# Side-chain changes in a minibinder for MPN_484

The target was the UPF0134 protein MPN_484 from Mycoplasma pneumoniae.

Target sequence: MGFYGNLNHMEKRKSGYVTQKQFNDFKNSNNQRLIKIENTLVSQGEQISQLIKVSILQGEQINKLTETVEKQGEQIQTQGETLKLILETLQVINKRLDRLESK

Starting binder sequence: SSALERNVRMLEGNYSLASEAVDILERMAGAPLVDDEARQRLIRALRSTRSSLRRKIRSLKAIMS

Here is the predicted structure of the unmutated complex.
Amino acid sequence: MGFYGNLNHMEKRKSGYVTQKQFNDFKNSNNQRLIKIENTLVSQGEQISQLIKVSILQGEQINKLTETVEKQGEQIQTQGETLKLILETLQVINKRLDRLESK
Amino acid sequence: SSALERNVRMLEGNYSLASEAVDILERMAGAPLVDDEARQRLIRALRSTRSSLRRKIRSLKAIMS
């Protein structure tokens, strides 16, 4: 978060002395690196903005899916209650038939 | 999710209930006091229900994997 401002303080000190050309080359290399970092951060910011937009749309889809899953759960439970009633009725009928056939 | 897992378990339970009902109805073939056309119609409806349940179970499990 504050990391960008610290790059100039992290400039490496070398043992011994350097020419002005060597120092200027080092300075220019660091500047090019900073420009590259800035461009990367801008690109990452644009990607994050797109991810946020997609995440909002996905949130709306998740809410609708949750409602659908809950409604499906209610429908599944109602079907189960009906199947249990059918099965209980058939078991009673089957027991009556077994008694009639055992005569 | 927990809700999807619960729905899968309930669907599997309903599949078992429908299968038990079919088994009883198949054993009723030729029984007195049982309308054979109604019996066969109910068997077909329960088998159709099982097929629909199996498809839903596969679909939900694919989402959960």
């Amino acid at each position: 978060m504050g990391f960008y401002g610290n790059l100039n303080h992290m400039e490496k000190r070398k043992s011994g002395y350097v020419t002005q050309k060597q120092f200027n080359d080092f300075k220019n290399s660091n500047n090019q690196r900073l420009i590259k970092i800035e461009n990367t951060l801008v690109s990452q910011g644009e990607q994050i903005s797109q991810l946020i937009k997609v995440s909002i749309l996905q949130g709306e889809q998740i809410n609708k899916l949750t409602e659908t899953v809950e409604k499906q759960g209610e429908q599944i439970q109602t079907q189960g209650e009906t199947l249990k009633l059918i099965l209980e009725t058939l078991q009673v009928i089957n027991k009556r038939l077994d008694r009639l056939e055992s005569k | 999710s927990s809700a999807l897992e619960r729905n899968v378990r309930m669907l599997e339970g309903n599949y078992s209930l429908a299968s038990e009902a079919v088994d009883i109805l198949e054993r009723m073939a030729g029984a007195p006091l049982v309308d054979d056309e109604a019996r066969q119609r109910l068997i077909r409806a329960l088998r159709s229900t099982r097929s629909s349940l199996r498809r839903k179970i596969r679909s939900l499990k694919a989402i959960m994997s």

All structures and binding outcomes described here were predicted by a computational model, and none was measured.

## Helix 1 along the target helix

The first candidate was N14A, in the binder's helix 1. The asparagine had hydrogen bonded to the target's Q79 and the backbone of I76, while leaning against L83. Predicted affinity was lower than for the starting design, which remained the running best. The alanine variant could not be placed reliably on the target. A methyl group can make neither hydrogen bond, so the change probably removed an anchor that held the helices in register.

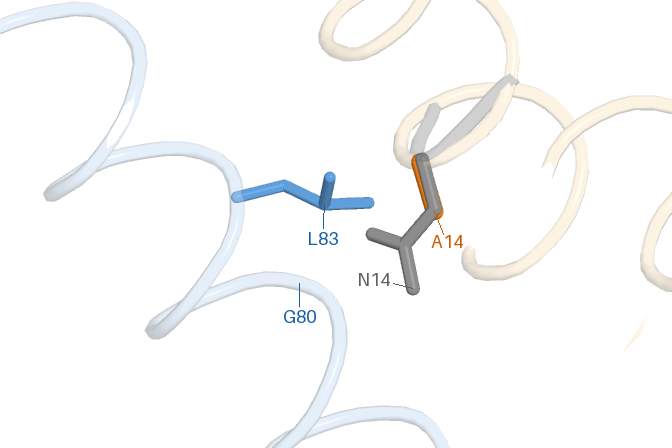
N14A near target G80 and L83, with the old side chain in gray, the new one in orange and target residues in blue. Each close-up shows one of several predicted models, with close polar atoms joined by dashes; the text counts only contacts that most of the models share.

N7Y replaced an asparagine two turns earlier, which had hydrogen bonded to the backbone of target V69 and rested on I76. The modelled interaction got weaker, and no dependable binding arrangement emerged. Tyrosine carries its polar group much farther out than asparagine and likely could not reproduce that close approach to the backbone.

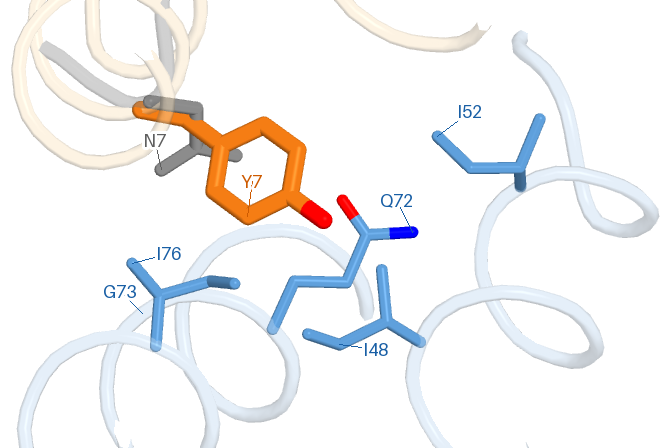
N7Y, shown with target I48, I52, Q72, G73 and I76.

At the far end of helix 1, M28S shortened a methionine that had spread across target L90, I93, N94 and L97. This candidate was probably inferior by the score and was not kept. Serine hydrogen bonded to target N94, and binder L33 reached target I93, but binder I24 lost its contact with target L90. The new contacts may have been too little to replace methionine's cover of a largely hydrophobic patch.

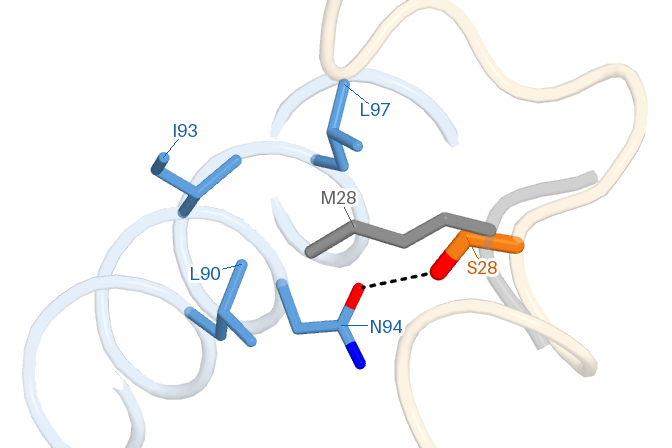
M28S beside target L90, I93, N94 and L97.

N7L/M10E changed both the asparagine bonded to the backbone of target V69 and a methionine lying on target G73 and I76. The pair was predicted to destabilize the complex, and the binder's position became uncertain. Leucine has no side-chain hydrogen bond to offer, and glutamate would bring a charge to a nonpolar surface, so either could have been responsible.

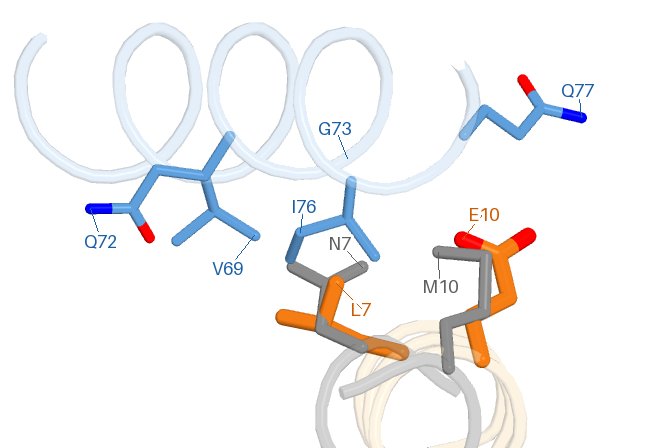
N7L/M10E with target V69, Q72, G73, I76 and Q77.

## The loop, helix 2 and the helix 1 contacts

A31S/K56R paired a change in the binder's loop, where alanine had touched target L97, with one in helix 2, where lysine had no consistent partner. Predicted affinity was higher, and this candidate became the running best. Binder S31 hydrogen bonded to target E101, while binder R56 only grazed target I76. A hydroxyl suits a neighbouring carboxylate, making the new bond a plausible explanation, but the two changes were never tested apart.

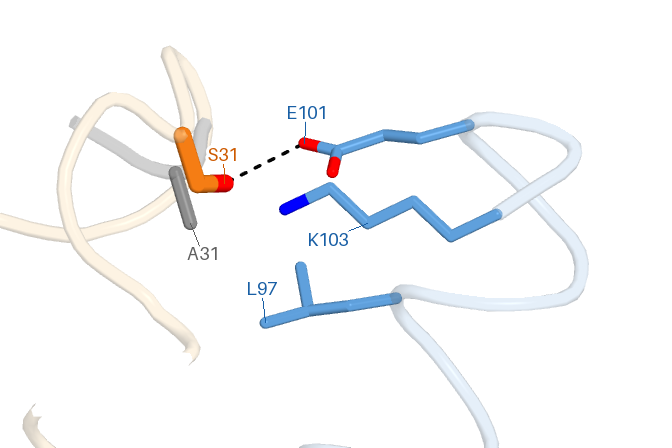
A31S among target L97, E101 and K103.

On that background, R56L swapped the arginine at the fringe of target I76 for a hydrophobic residue. The result was inferior by the score. Leucine lay against target L51 and I52, binder P32 and L33 met target F23, and binder M28 picked up target L90. Most of these additions were outside the main site, and may reflect a different arrangement of the target around the binder without a better fit.

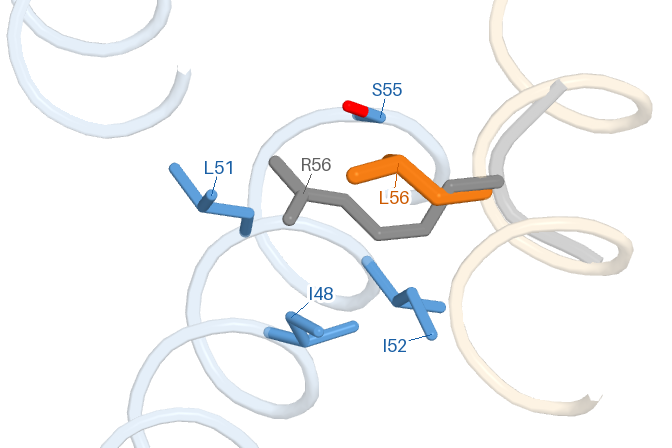
R56L with target I48, L51, I52 and S55.

Back in helix 1, I24L moved the branch point of a side chain that had contacted target L90, Q91 and N94. Predicted affinity was essentially unchanged, so the running best kept isoleucine. Leucine held on to target L90 and Q91 but not N94, while binder M28 gained target L90. The position seemed to accept either aliphatic shape.

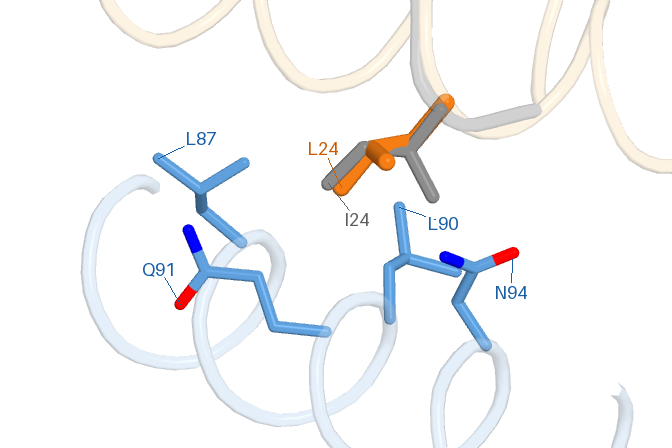
I24L facing target L87, L90, Q91 and N94.

N7L/L33G altered both ends of the interface. Binder N7 had bonded to the backbone of target V69, and L33 in the binder's loop had nestled against target L97 and L100. The modelled interaction got far weaker, with no trustworthy placement of the binder. Losing a polar anchor and a hydrophobic contact together was a likely cause, and glycine may also have loosened the loop, though the contributions could not be separated.

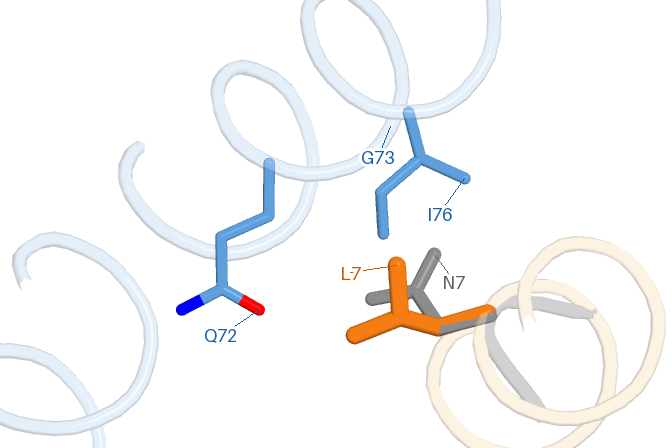
The N7L change near target Q72, G73 and I76.

N14F put an aromatic ring in place of the amide that had bonded to target Q79 and the I76 backbone, next to L83. Predicted affinity was much lower, and the binder found no well-defined position. With both alanine and phenylalanine faring poorly, the requirement here appeared to be asparagine's hydrogen bonding, for which hydrophobic bulk was no substitute.

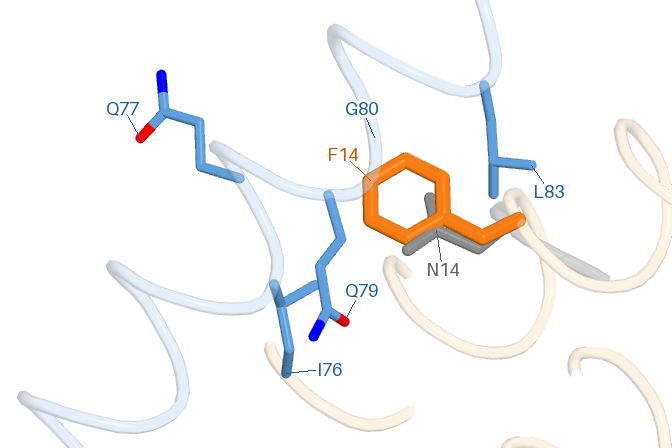
N14F surrounded by target I76, Q77, Q79, G80 and L83.

## The junction of helix 1 and the loop

M28T/S31R replaced the methionine covering target I93, N94 and L97 and the serine bonded to target E101. Together they were predicted to destabilize the complex. Arginine formed salt bridges with target D98 and E101 and a hydrogen bond to N94, and binder P32 and L33 added contacts. Threonine, however, only brushed target N94, and binder I24 came away from target L90, Q91 and N94. The lost packing along the helix plausibly outweighed the gains in the loop.

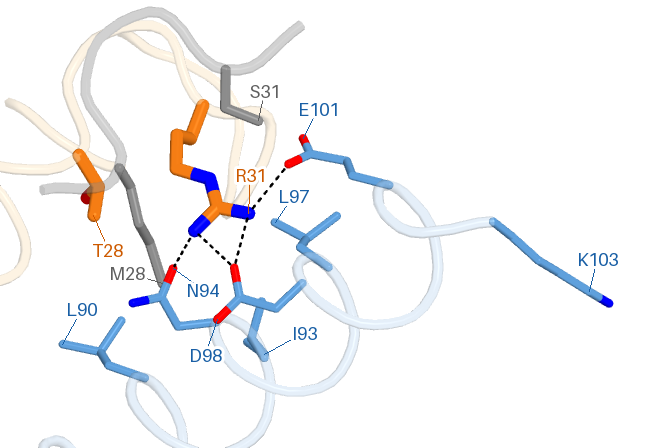
M28T/S31R with target L90, I93, N94, L97, D98 and E101.

P32D introduced an acid at a loop proline that had made only glancing contact with target E101. This candidate was far inferior by the score. Aspartate formed a salt bridge with target R13, touched F23 and made a backbone hydrogen bond to K27, all distant in sequence from the main site. Helix 1 gained contacts with target Q77 and L87, but binder I24 lost target Q91 and N94, and binder M28 lost target I93. Proline's rigidity may have helped keep the end of the helix seated.

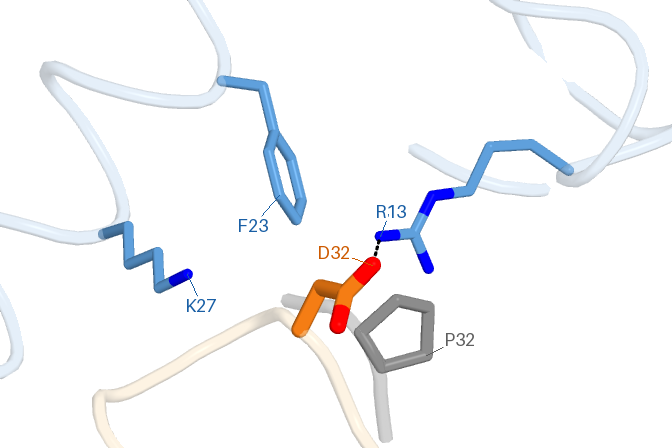
P32D alongside target R13, F23 and K27.

R27W placed a large ring at a helix 1 position where arginine had made no lasting contact with the target. The modelled interaction weakened. Tryptophan hydrogen bonded to target N94, and binder M28 and L33 gained target L90 and E101, respectively. These contacts did not explain the outcome.

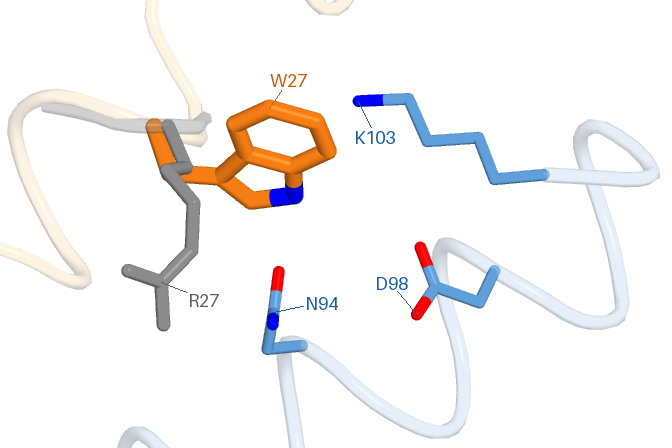
R27W near target N94, D98 and K103.

## The binding face of helix 1 and the adjoining loop

A21S added a hydroxyl to an alanine sitting just within reach of target I86, L87 and L90. The change was predicted to stabilize the complex, and it joined A31S/K56R in the running best. Serine skimmed the same residues and target L83 as well, with no hydrogen bond to the target evident. It may have filled a narrow gap a little better, but such light contacts gave no clear explanation.

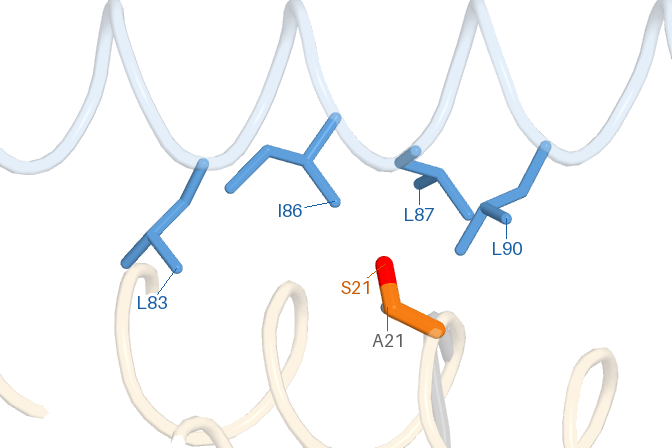
A21S opposite target L83, I86, L87 and L90.

M28W enlarged the side chain lying over target I93, N94 and L97. The modelled interaction got stronger, making this the new running best. Tryptophan kept those contacts, extended to target L90 and hydrogen bonded to N94. An indole likely suited this mixed patch because it offers a broad nonpolar face together with an NH donor. Serine had supplied the hydrogen bond without the packing.

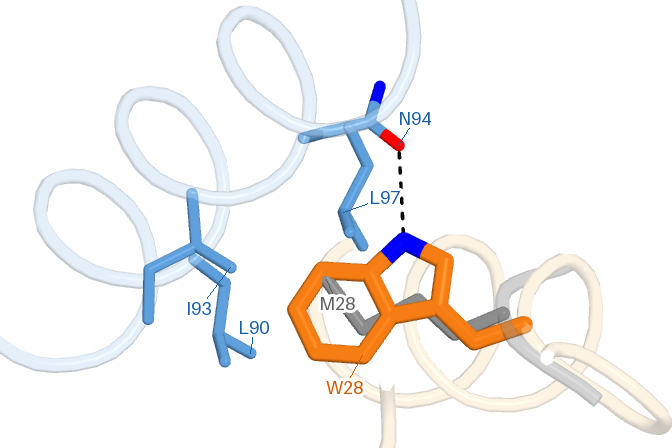
M28W against target L90, I93, N94 and L97.

E20Y exchanged a glutamate resting on target L87 for an aromatic residue. Predicted affinity stayed about level, and glutamate was retained. Tyrosine touched the same leucine and found no further partner, suggesting that the nonpolar portion of either side chain was enough for this contact.

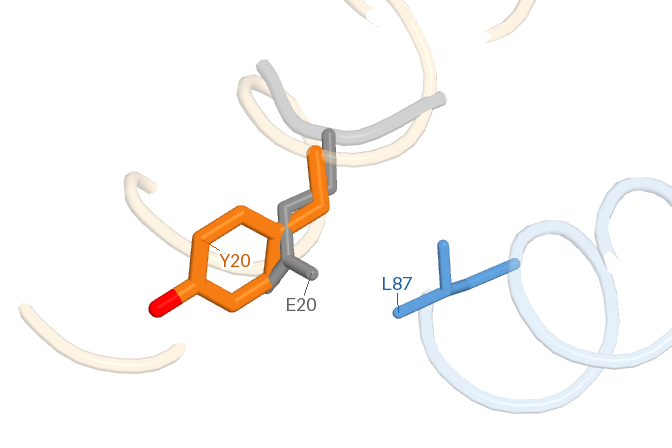
E20Y next to target L87.

S21M lengthened the small residue that lightly touched target I86, L87 and L90. Predicted affinity was lower than for the running best. Methionine pressed against all three and target L83, while binder M10 reached target Q77 and binder P32 and L33 met target F23. The added contacts alone did not account for the decline, but a long side chain may have crowded a place where the helices approach closely.

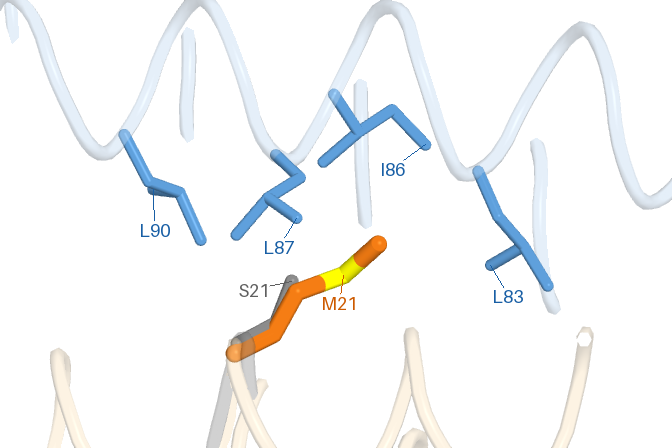
S21M with target L83, I86, L87 and L90.

I24Q/S31Y changed the isoleucine seated on target L90, Q91 and N94, along with the serine bonded to target E101. The candidate was inferior by the score, and the binder sat differently on the target. Glutamine contacted target F26, while tyrosine lay along target G16, Y17 and V18 and bonded to the G16 backbone. Giving up both an aliphatic contact and a short donor may have made the original site less favorable, though neither change could be blamed alone.

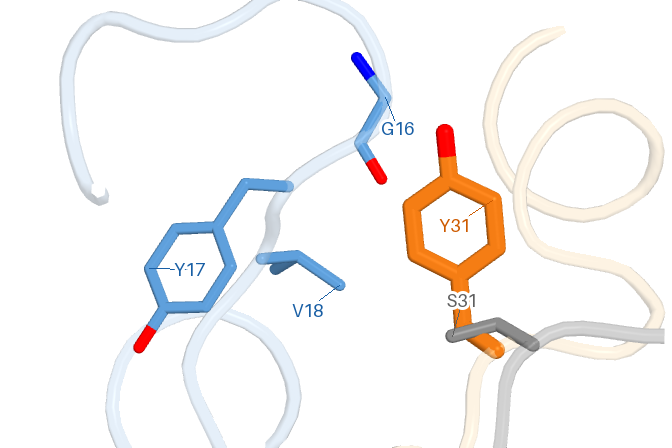
The S31Y change with target G16, Y17 and V18.

M10Y replaced the methionine lying across target G73 and I76. It was predicted to destabilize the complex and was not carried forward. Tyrosine contacted target I76 and hydrogen bonded to Q77, but no longer covered G73. Elsewhere, binder W28 met target L34, and binder P32 met the target's L7 and M10. Flexible methionine probably fitted the shallow hollow at the glycine better than a rigid ring did.

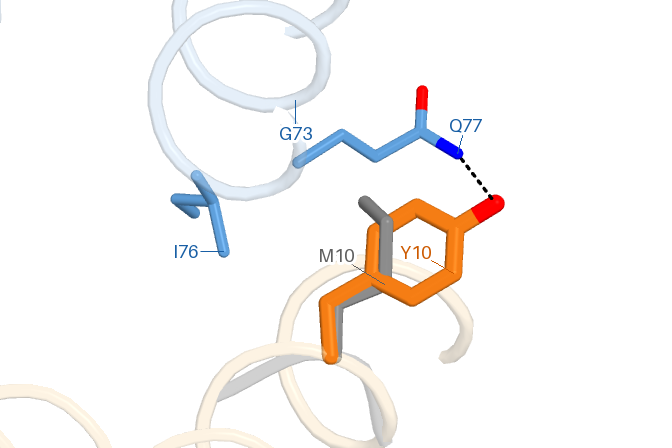
M10Y beside target G73, I76 and Q77.

## The whole interface

The best design overall carried A21S/M28W/A31S/K56R. Its predicted affinity was far higher than that of the starting design, and its interface was modelled with moderate confidence.

Final binder sequence: SSALERNVRMLEGNYSLASESVDILERWAGSPLVDDEARQRLIRALRSTRSSLRRRIRSLKAIMS

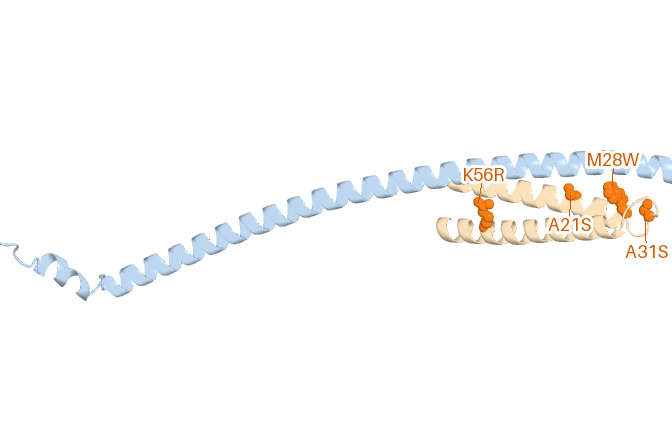
The whole final complex, with the target in pale blue, the binder in pale orange and the side chains that differ from the start as orange spheres.

The predictions favored a binder helix running along the target from V69 to L97, followed by a loop reaching target L100 and E101. At one end they favored asparagines at binder positions 7 and 14, both bonding to the target backbone, with N14 also engaging target Q79. A flexible methionine at binder position 10 covered target G73 and I76. Binder L4, L11, L17, L25 and V34 supplied further packing but were never varied.

Farther along the binder, the preference was for a small residue at 21, with serine the best tried, and isoleucine or leucine at 24. Position 20 accepted glutamate or tyrosine. At 28 the favored residue was tryptophan, which covered target L90, I93 and L97 while bonding to N94. The favored loop had serine at 31 bonding to target E101, proline at 32 and leucine at 33, although S31 arrived together with R56, and L33 was changed only as part of a pair.

The predictions argued against replacing the binder's anchoring asparagines or its loop proline, shrinking position 28, putting a long side chain at 21, placing aromatic rings at 10 or 27, or using leucine at 56. Added salt bridges and contacts with distant parts of the target did not raise predicted affinity in the candidates that made them. What the predictions favored was a closer fit along the existing site, with its hydrogen bonds and hydrophobic packing preserved.